Substitutions in a nanobody against ketohydroxyglutarate aldolase

The target is ketohydroxyglutarate aldolase from an Actinophytocola species, possibly a single domain of it: MVGQDWSRLPDQSRRSGVEHVLVSVADEALAEMSAVVDALRRAGLAVTEVLPSVGVVTGTVDSDTMPSLSAVPGVLAVEPDRGIQLPPPDSPVQ

The starting binder is this nanobody (VHH): EVQLVESGGGVVQPGGSLRLSCVASRIISDDNTMAWYRQTPGNQRDWLATIFDPDYKVYADSVKGRFTVSRDNAKNTVYLQMNSLRPEDTALYYCRDQPYKYWGQGTLVTVSS

Predicted complex (target, then binder):
């Protein structure tokens, strides 16, 4: 850390992008699905849909919150939700 | 609307410990999810830990077993107990009100021999 310029910290801008995500819940955690969803919501996931029979939660989250979602017990994976696009071009522009 | 003030940073030798505090300007309740982050110049913020309630906490792999997050709602305070500190833990540490996305100004931790 010698020589680092702490007076020039990175931009503190809240310009985190909004991410559309699909959260998969592990099979062994399906019995606790409501607790997992509550934890995700409290962590900052704006829940769009809960599909409890298949263990899926979809929604939006800011980029700074996204890493913490994967650490919630019962979460198997957090992935981009490519089925939700506004406007919905199938193009790579998104 | 919400002000967060971190404190407890300082200079410590490798293997040492520090406890960081984050005091919130409003009453913290069980629905106030709080998180800790750190940042070094030129890098993105690293998420470290989130506390949902006393029995429900999650940690980044890099700090699991060394850092413990806790809270005292009567004091509107969240803590980060950092043990077995390493030079790579040197950073500006921030708390964050996770649902409302408010940041504190940070407290500097330097781990240096």

The site takes in helical residues A39, R42 and A43 of the target, a stretch from D62 to P73, and loop residues near its N-terminus. The nanobody's CDR1 and CDR2 gather around the target's R42, while CDR3 reaches its D62 and T65. The framework meets the target's D64, P67, S68, A71 and N-terminal loop.

All structures and binding outcomes here are computed predictions, not measurements. Residues are numbered sequentially along each chain, not by an antibody scheme. Each mutant is made from, and compared with, the working design, meaning the best one so far.

1. The binder's D31, in CDR1, has no steady contact with the target. Does D31Q bind better or worse than the starting design? Prediction: neither, it is about the same. The glutamine only grazes the target's R42, and framework T90 slips off the target's M1. Position 31 seems too peripheral for the lost charge to matter, and the working design is unchanged.

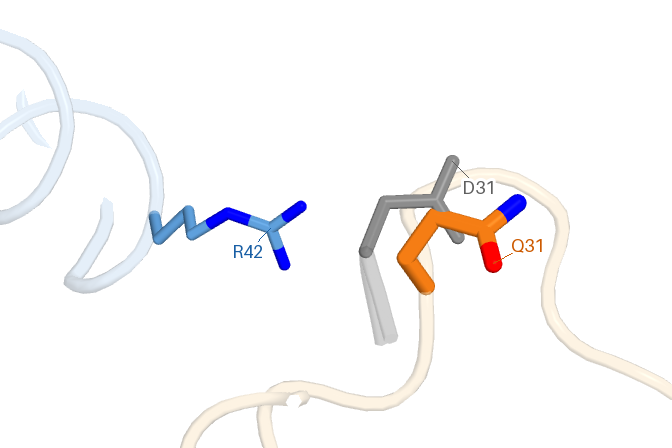
D31Q near the target's R42, with the old side chain gray, the new one orange and target residues blue. The close-ups each come from a single predicted structure, whose polar contacts are dashed; the discussion ignores those that don't recur across predictions.

2. In CDR1, T33 hydrogen-bonds to the backbone of the target's R42. In CDR2, F52 bonds to R42 through its own backbone and lies against the target's R42 and A43. Do T33Y and F52Y together reduce the binder's hold? Prediction: yes, greatly. No reliable bound arrangement emerges. Two larger side chains may crowd this helix, but neither can be blamed separately, and both are dropped.

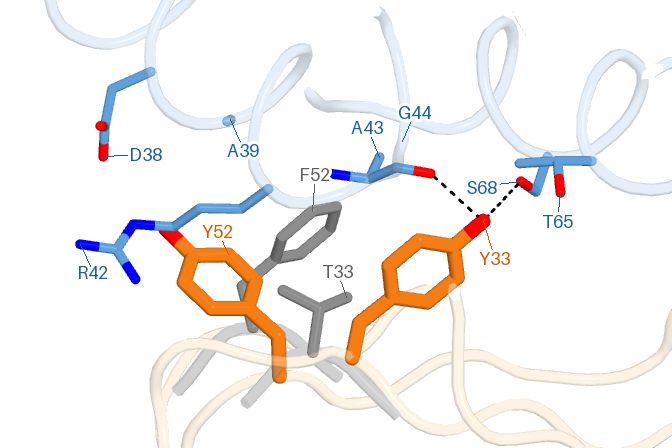
F52Y and T33Y with target residues including A39, R42, A43 and G44.

3. The next mutant combines T33N, at the residue bonded to the target's R42 backbone, with Y56F, where a CDR2 tyrosine rests on the target's A39 and P73. Does it bind less well? Prediction: yes, less well. Both new residues keep the old contacts, but framework R45 loses its salt bridge to the target's D64, and Q39 and T90 part from the target's P10 and M1. The local contacts do not explain these distant losses, and the pair is set aside.

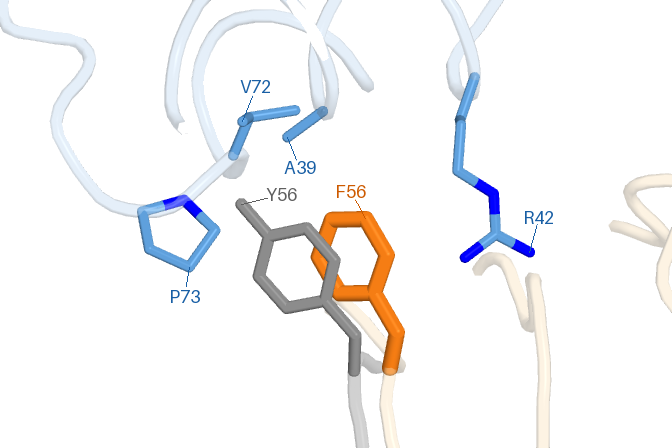
Y56F with the target's A39, R42, V72 and P73.

4. D53, in CDR2, forms a salt bridge with the target's R42. Will D53T let the binder engage more strongly? Prediction: no, less strongly. The threonine finds no lasting contact, and the binder's Y56 leaves the target's A39. A neutral side chain cannot supply the charge that complements arginine, which probably accounts for the decline. D53 stays.

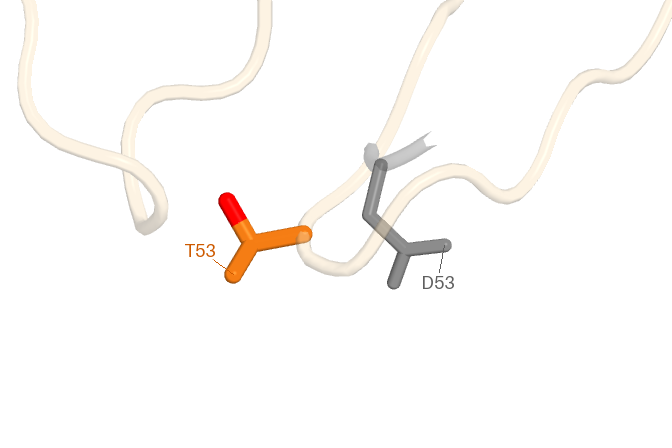
D53T, with the old binder laid onto the new pose and no target residue near enough to draw.

5. K101, in CDR3, lies against the target's D62. Does K101G strengthen or weaken the complex? Prediction: it does neither. The glycine makes no steady contact, the binder's Q98 settles against the target's T65, and T90 leaves the target's M1. The lysine has no salt bridge to give up, which may be why it is dispensable. With nothing gained, the substitution is not kept.

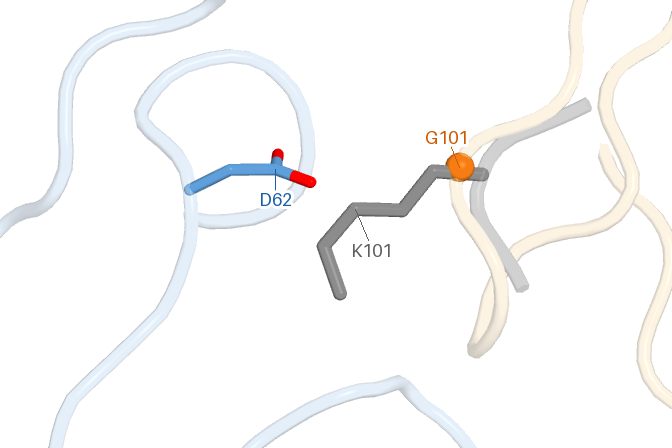
K101G beside the target's D62.

6. Back in CDR1, D31 still has no regular partner on the target. What does D31S do to the strength of the complex? Prediction: nothing notable. Serine has no partner either. In the framework, W103 picks up the target's Q12 while Y94 loses its hydrogen bond to it. Aspartate, glutamine and serine all fare alike at 31, suggesting a tolerant position, and D31 remains.

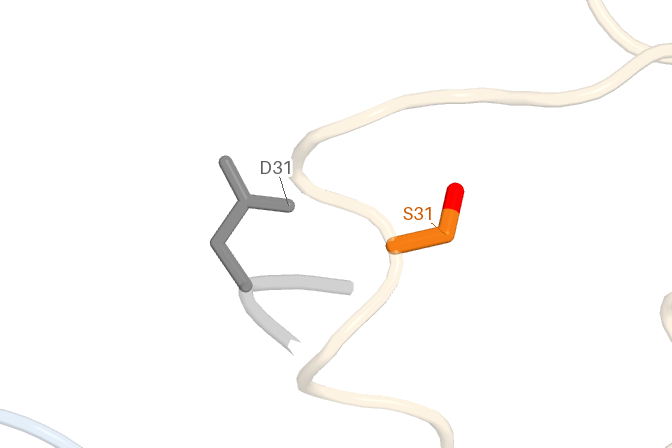
D31S, with the old binder laid onto the new pose and no target residue close enough to show.

7. P99, in CDR3, makes no consistent contact with the target. Does the P99R mutant bind better or worse? Prediction: worse. The arginine merely brushes the target's R42, while the binder's Q39 and Y56 lose the target's P10 and A39, respectively. Bringing like charges together may be costly, or the proline may be needed to shape the loop. P99 is retained.

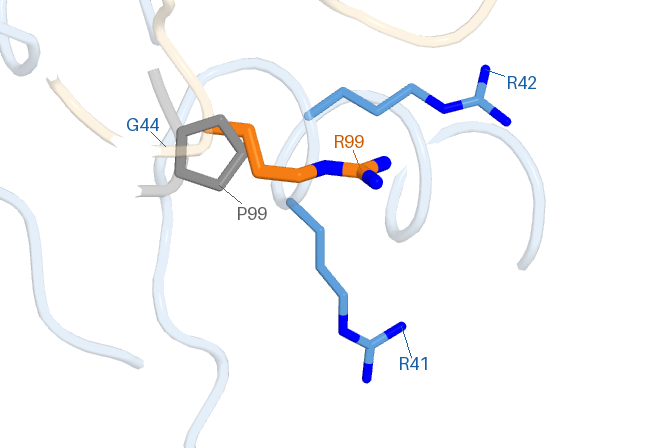
P99R near the target's R41, R42 and G44.

8. Y56, in CDR2, covers the target's A39 and P73, while Q98, in CDR3, only skims its T65 and S68. Do Y56L and Q98I together loosen the hold? Prediction: no, the hold becomes firmer. L56 keeps P73 alone, and I98 meets the target's A43. Framework Y37 trades its hydrogen bond to the target's D64 backbone for one to T65, and the binder's T90 and K101 lose their contacts with M1 and D62. Aliphatic side chains plausibly suit the nonpolar proline and alanine, though the credit cannot be divided. Both substitutions enter the working design.

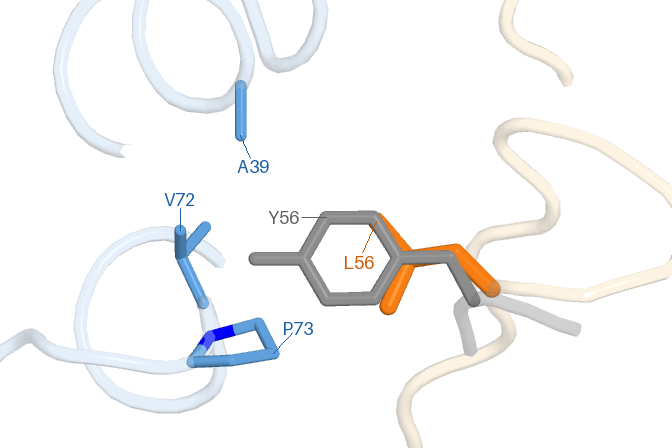
Y56L with the target's A39, V72 and P73.

9. The binder's D53 pairs with the positive charge of the target's R42. Does the D53R mutant bind less well than the new working design? Prediction: yes, far less well. It cannot be placed on the target with any confidence. Attraction presumably turns into repulsion, which would explain why reversing the charge costs more than removing it did in D53T. The aspartate is kept.

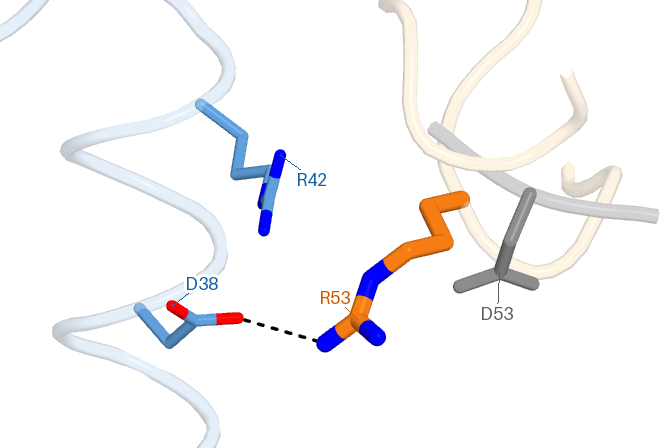
D53R with the target's D38 and R42.

10. I98, in CDR3, now sits against the target's A43. Will I98W let the binder engage more strongly? Prediction: no, much less strongly. The mutant has no dependable binding pose. Tryptophan is also hydrophobic, but its rigid double ring is probably too large for a space that accepts glutamine or isoleucine. I98 stays in place.

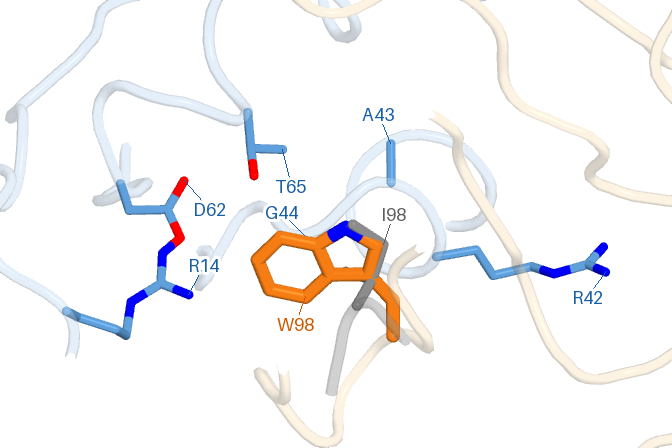
I98W among target residues including R42, A43, G44, D62 and T65.

11. In CDR2, F52 contacts the target's R42 and A43, and V58 touches its A71. Does combining F52W with V58R strengthen or weaken the complex? Prediction: it weakens it severely. No convincing complex forms in the model. One substitution adds bulk against a helix and the other puts a long, charged side chain by a nonpolar patch. Either could be responsible, and neither is carried forward.

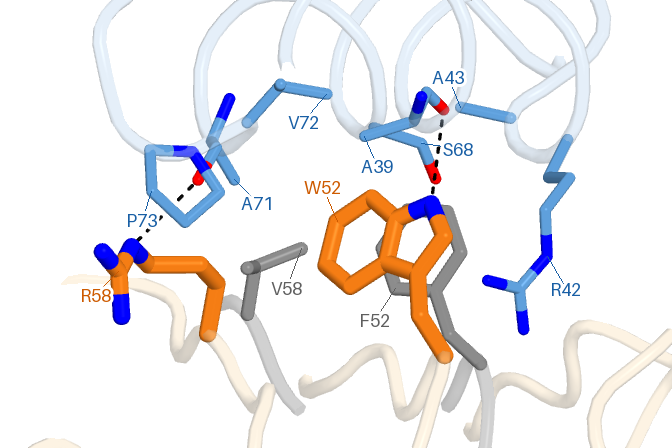
F52W and V58R with target residues including R42, A43, A71, V72 and P73.

12. The binder's V58 reaches only A71 on the target. What does V58L do to the strength of the complex? Prediction: it strengthens it. Leucine keeps A71 and extends to the target's V72, with no contacts changing elsewhere. The extra carbon likely buries more nonpolar surface without disturbing the neighbors. L58 joins the working design.

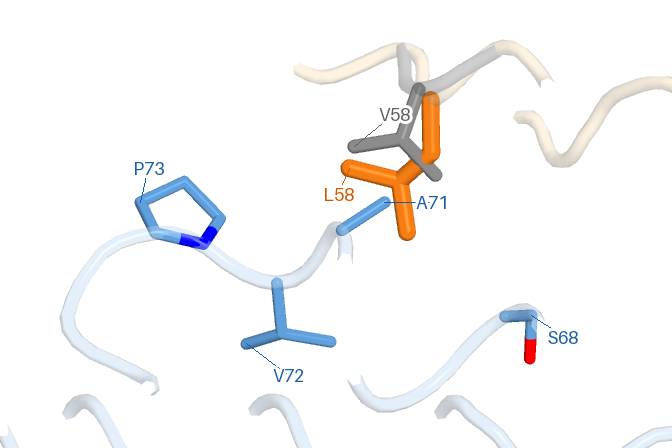
V58L with the target's S68, A71, V72 and P73.

13. L58 now spans the target's A71 and V72. Does L58Y bind better or worse? Prediction: much worse. Tyrosine touches both residues and also the target's P73, but the binder's L56 loses its own contact with P73. The ring seems to intrude on its neighbor's space, so a longer reach need not mean a better fit. The working design keeps L58.

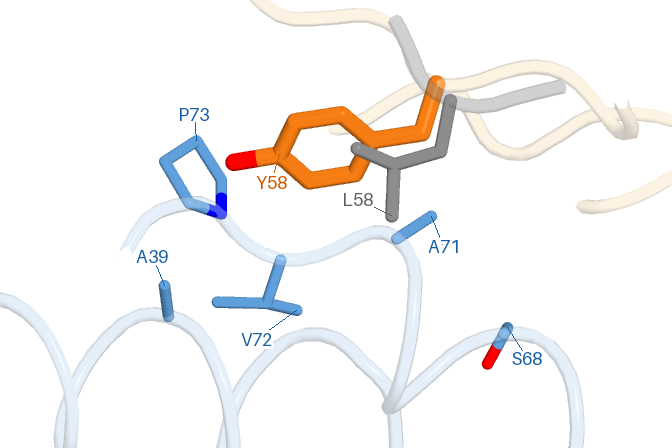
L58Y with the target's A39, S68, A71, V72 and P73.

14. In the working design, F52 lies across the target's A39, R42 and A43, and its backbone hydrogen-bonds to R42. Does F52W alone reduce the hold? Prediction: yes, the hold is reduced. Tryptophan retains A39 and R42 but loses A43 and the hydrogen bond. The binder's D53 also loses its salt bridge to R42 and L56 leaves the target's P73, although framework L92 gains the target's W6. The larger ring probably nudges CDR2 out of position, and it is not adopted.

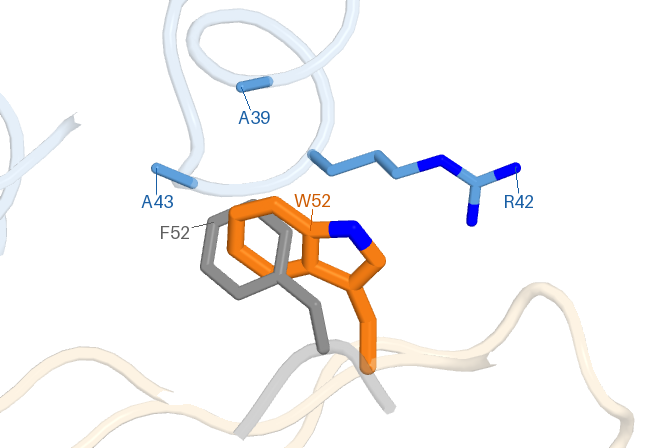
F52W against the target's A39, R42 and A43.

15. F52L changes the same phenylalanine, with its contacts to the target's A39, R42 and A43. Does this mutant bind less well? Prediction: no, it binds better. Leucine gives up A39 but keeps R42, A43 and the backbone hydrogen bond. In the framework, Y37 regains its bond to the target's D64 backbone, T90 meets the target's M1 and L92 its W6, while R45 fits less closely against D64. A smaller nonpolar residue may let the whole binder seat more comfortably, consistent with the setback from tryptophan. L52 becomes part of the working design.

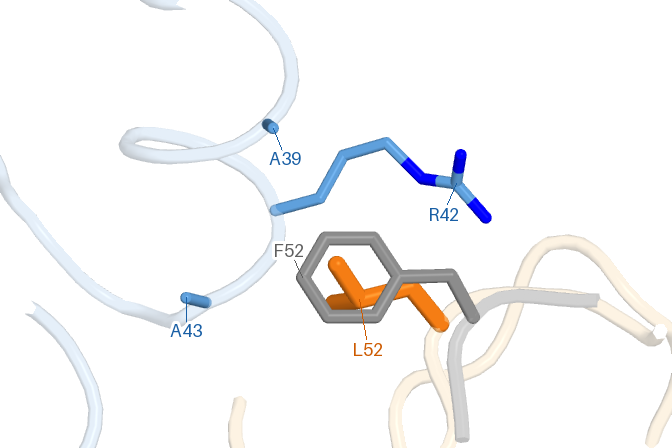
F52L against the target's A39, R42 and A43.

16. L52 contacts the target's R42 and A43. R96, in CDR3, forms a salt bridge with the target's D62 and a hydrogen bond with its T65. Will L52R with R96E let the binder engage more strongly? Prediction: no, far less strongly. The model offers no trustworthy pose. Each substitution would put like charges together, arginine by R42 and glutamate by D62, so repulsion is a likely cause. Their separate effects are unknown, and both are discarded.

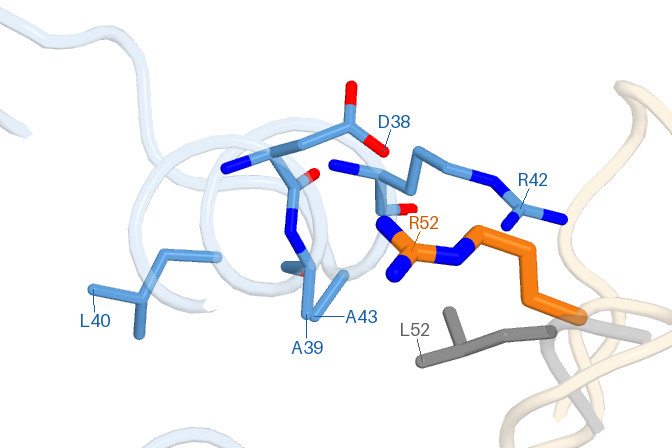
L52R, with the mutant laid onto the earlier design's pose, near target residues including D38, A39, R42 and A43.

17. L58 rests on the target's A71 and V72. With leucine now at 52, does L58V strengthen or weaken the complex? Prediction: it weakens it. Valine reaches only A71. The binder's D53 loses its salt bridge to the target's R42 and T90 leaves the target's M1, though R45 gains a hydrogen bond to the target's Q12. Leucine's extra reach appears useful in this setting too, so it stays.

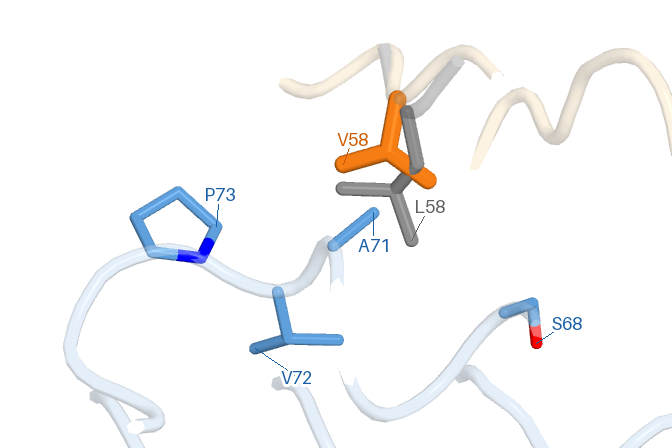
L58V with the target's S68, A71, V72 and P73.

The best design overall is mutant 15, carrying F52L, Y56L, V58L and Q98I: EVQLVESGGGVVQPGGSLRLSCVASRIISDDNTMAWYRQTPGNQRDWLATILDPDLKLYADSVKGRFTVSRDNAKNTVYLQMNSLRPEDTALYYCRDIPYKYWGQGTLVTVSS

It is predicted to bind far better than the starting nanobody, and its interface is modelled with confidence.

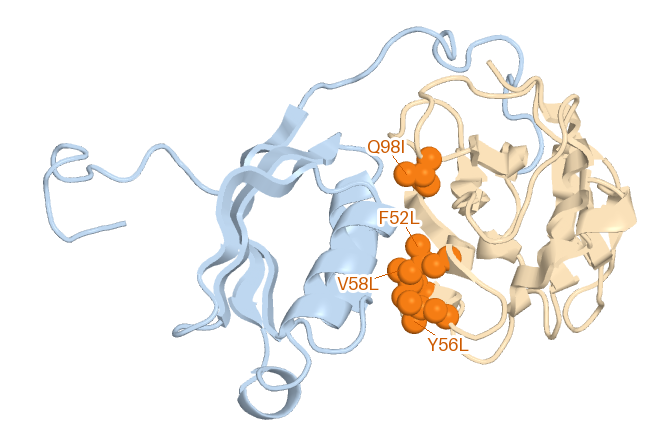
The final complex, with the target pale blue, the binder pale orange and side chains that differ from the start as orange spheres.

What does this target want from a binder? The predictions favor medium-sized aliphatic side chains in CDR2: leucine at 52 against the target's R42 and A43, and leucine at 58 across its A71 and V72. Leucine at 56, on the target's P73, and isoleucine at 98 are supported only as a pair, and I98 has no steady contact in the final model.

They also favor an acidic residue at 53 facing the target's R42, which the binder's T33 and the backbones of D30 and L52 hold through hydrogen bonds. The binder's R96 and R45 pair with the target's D62 and D64, though neither is tested alone. The unchanged framework supplies much of the rest: Y37 and W103 at the target's D64, W47 along its P67, S68 and A71, and T40, P41, T90, L92 and L108 around its W6. Positions 31 and 101 appear tolerant of the substitutions tried.

The predictions argue against tryptophan at 52 or 98, tyrosine or the shorter valine at 58, loss of the negative charge at 53, and arginine close to the target's R42.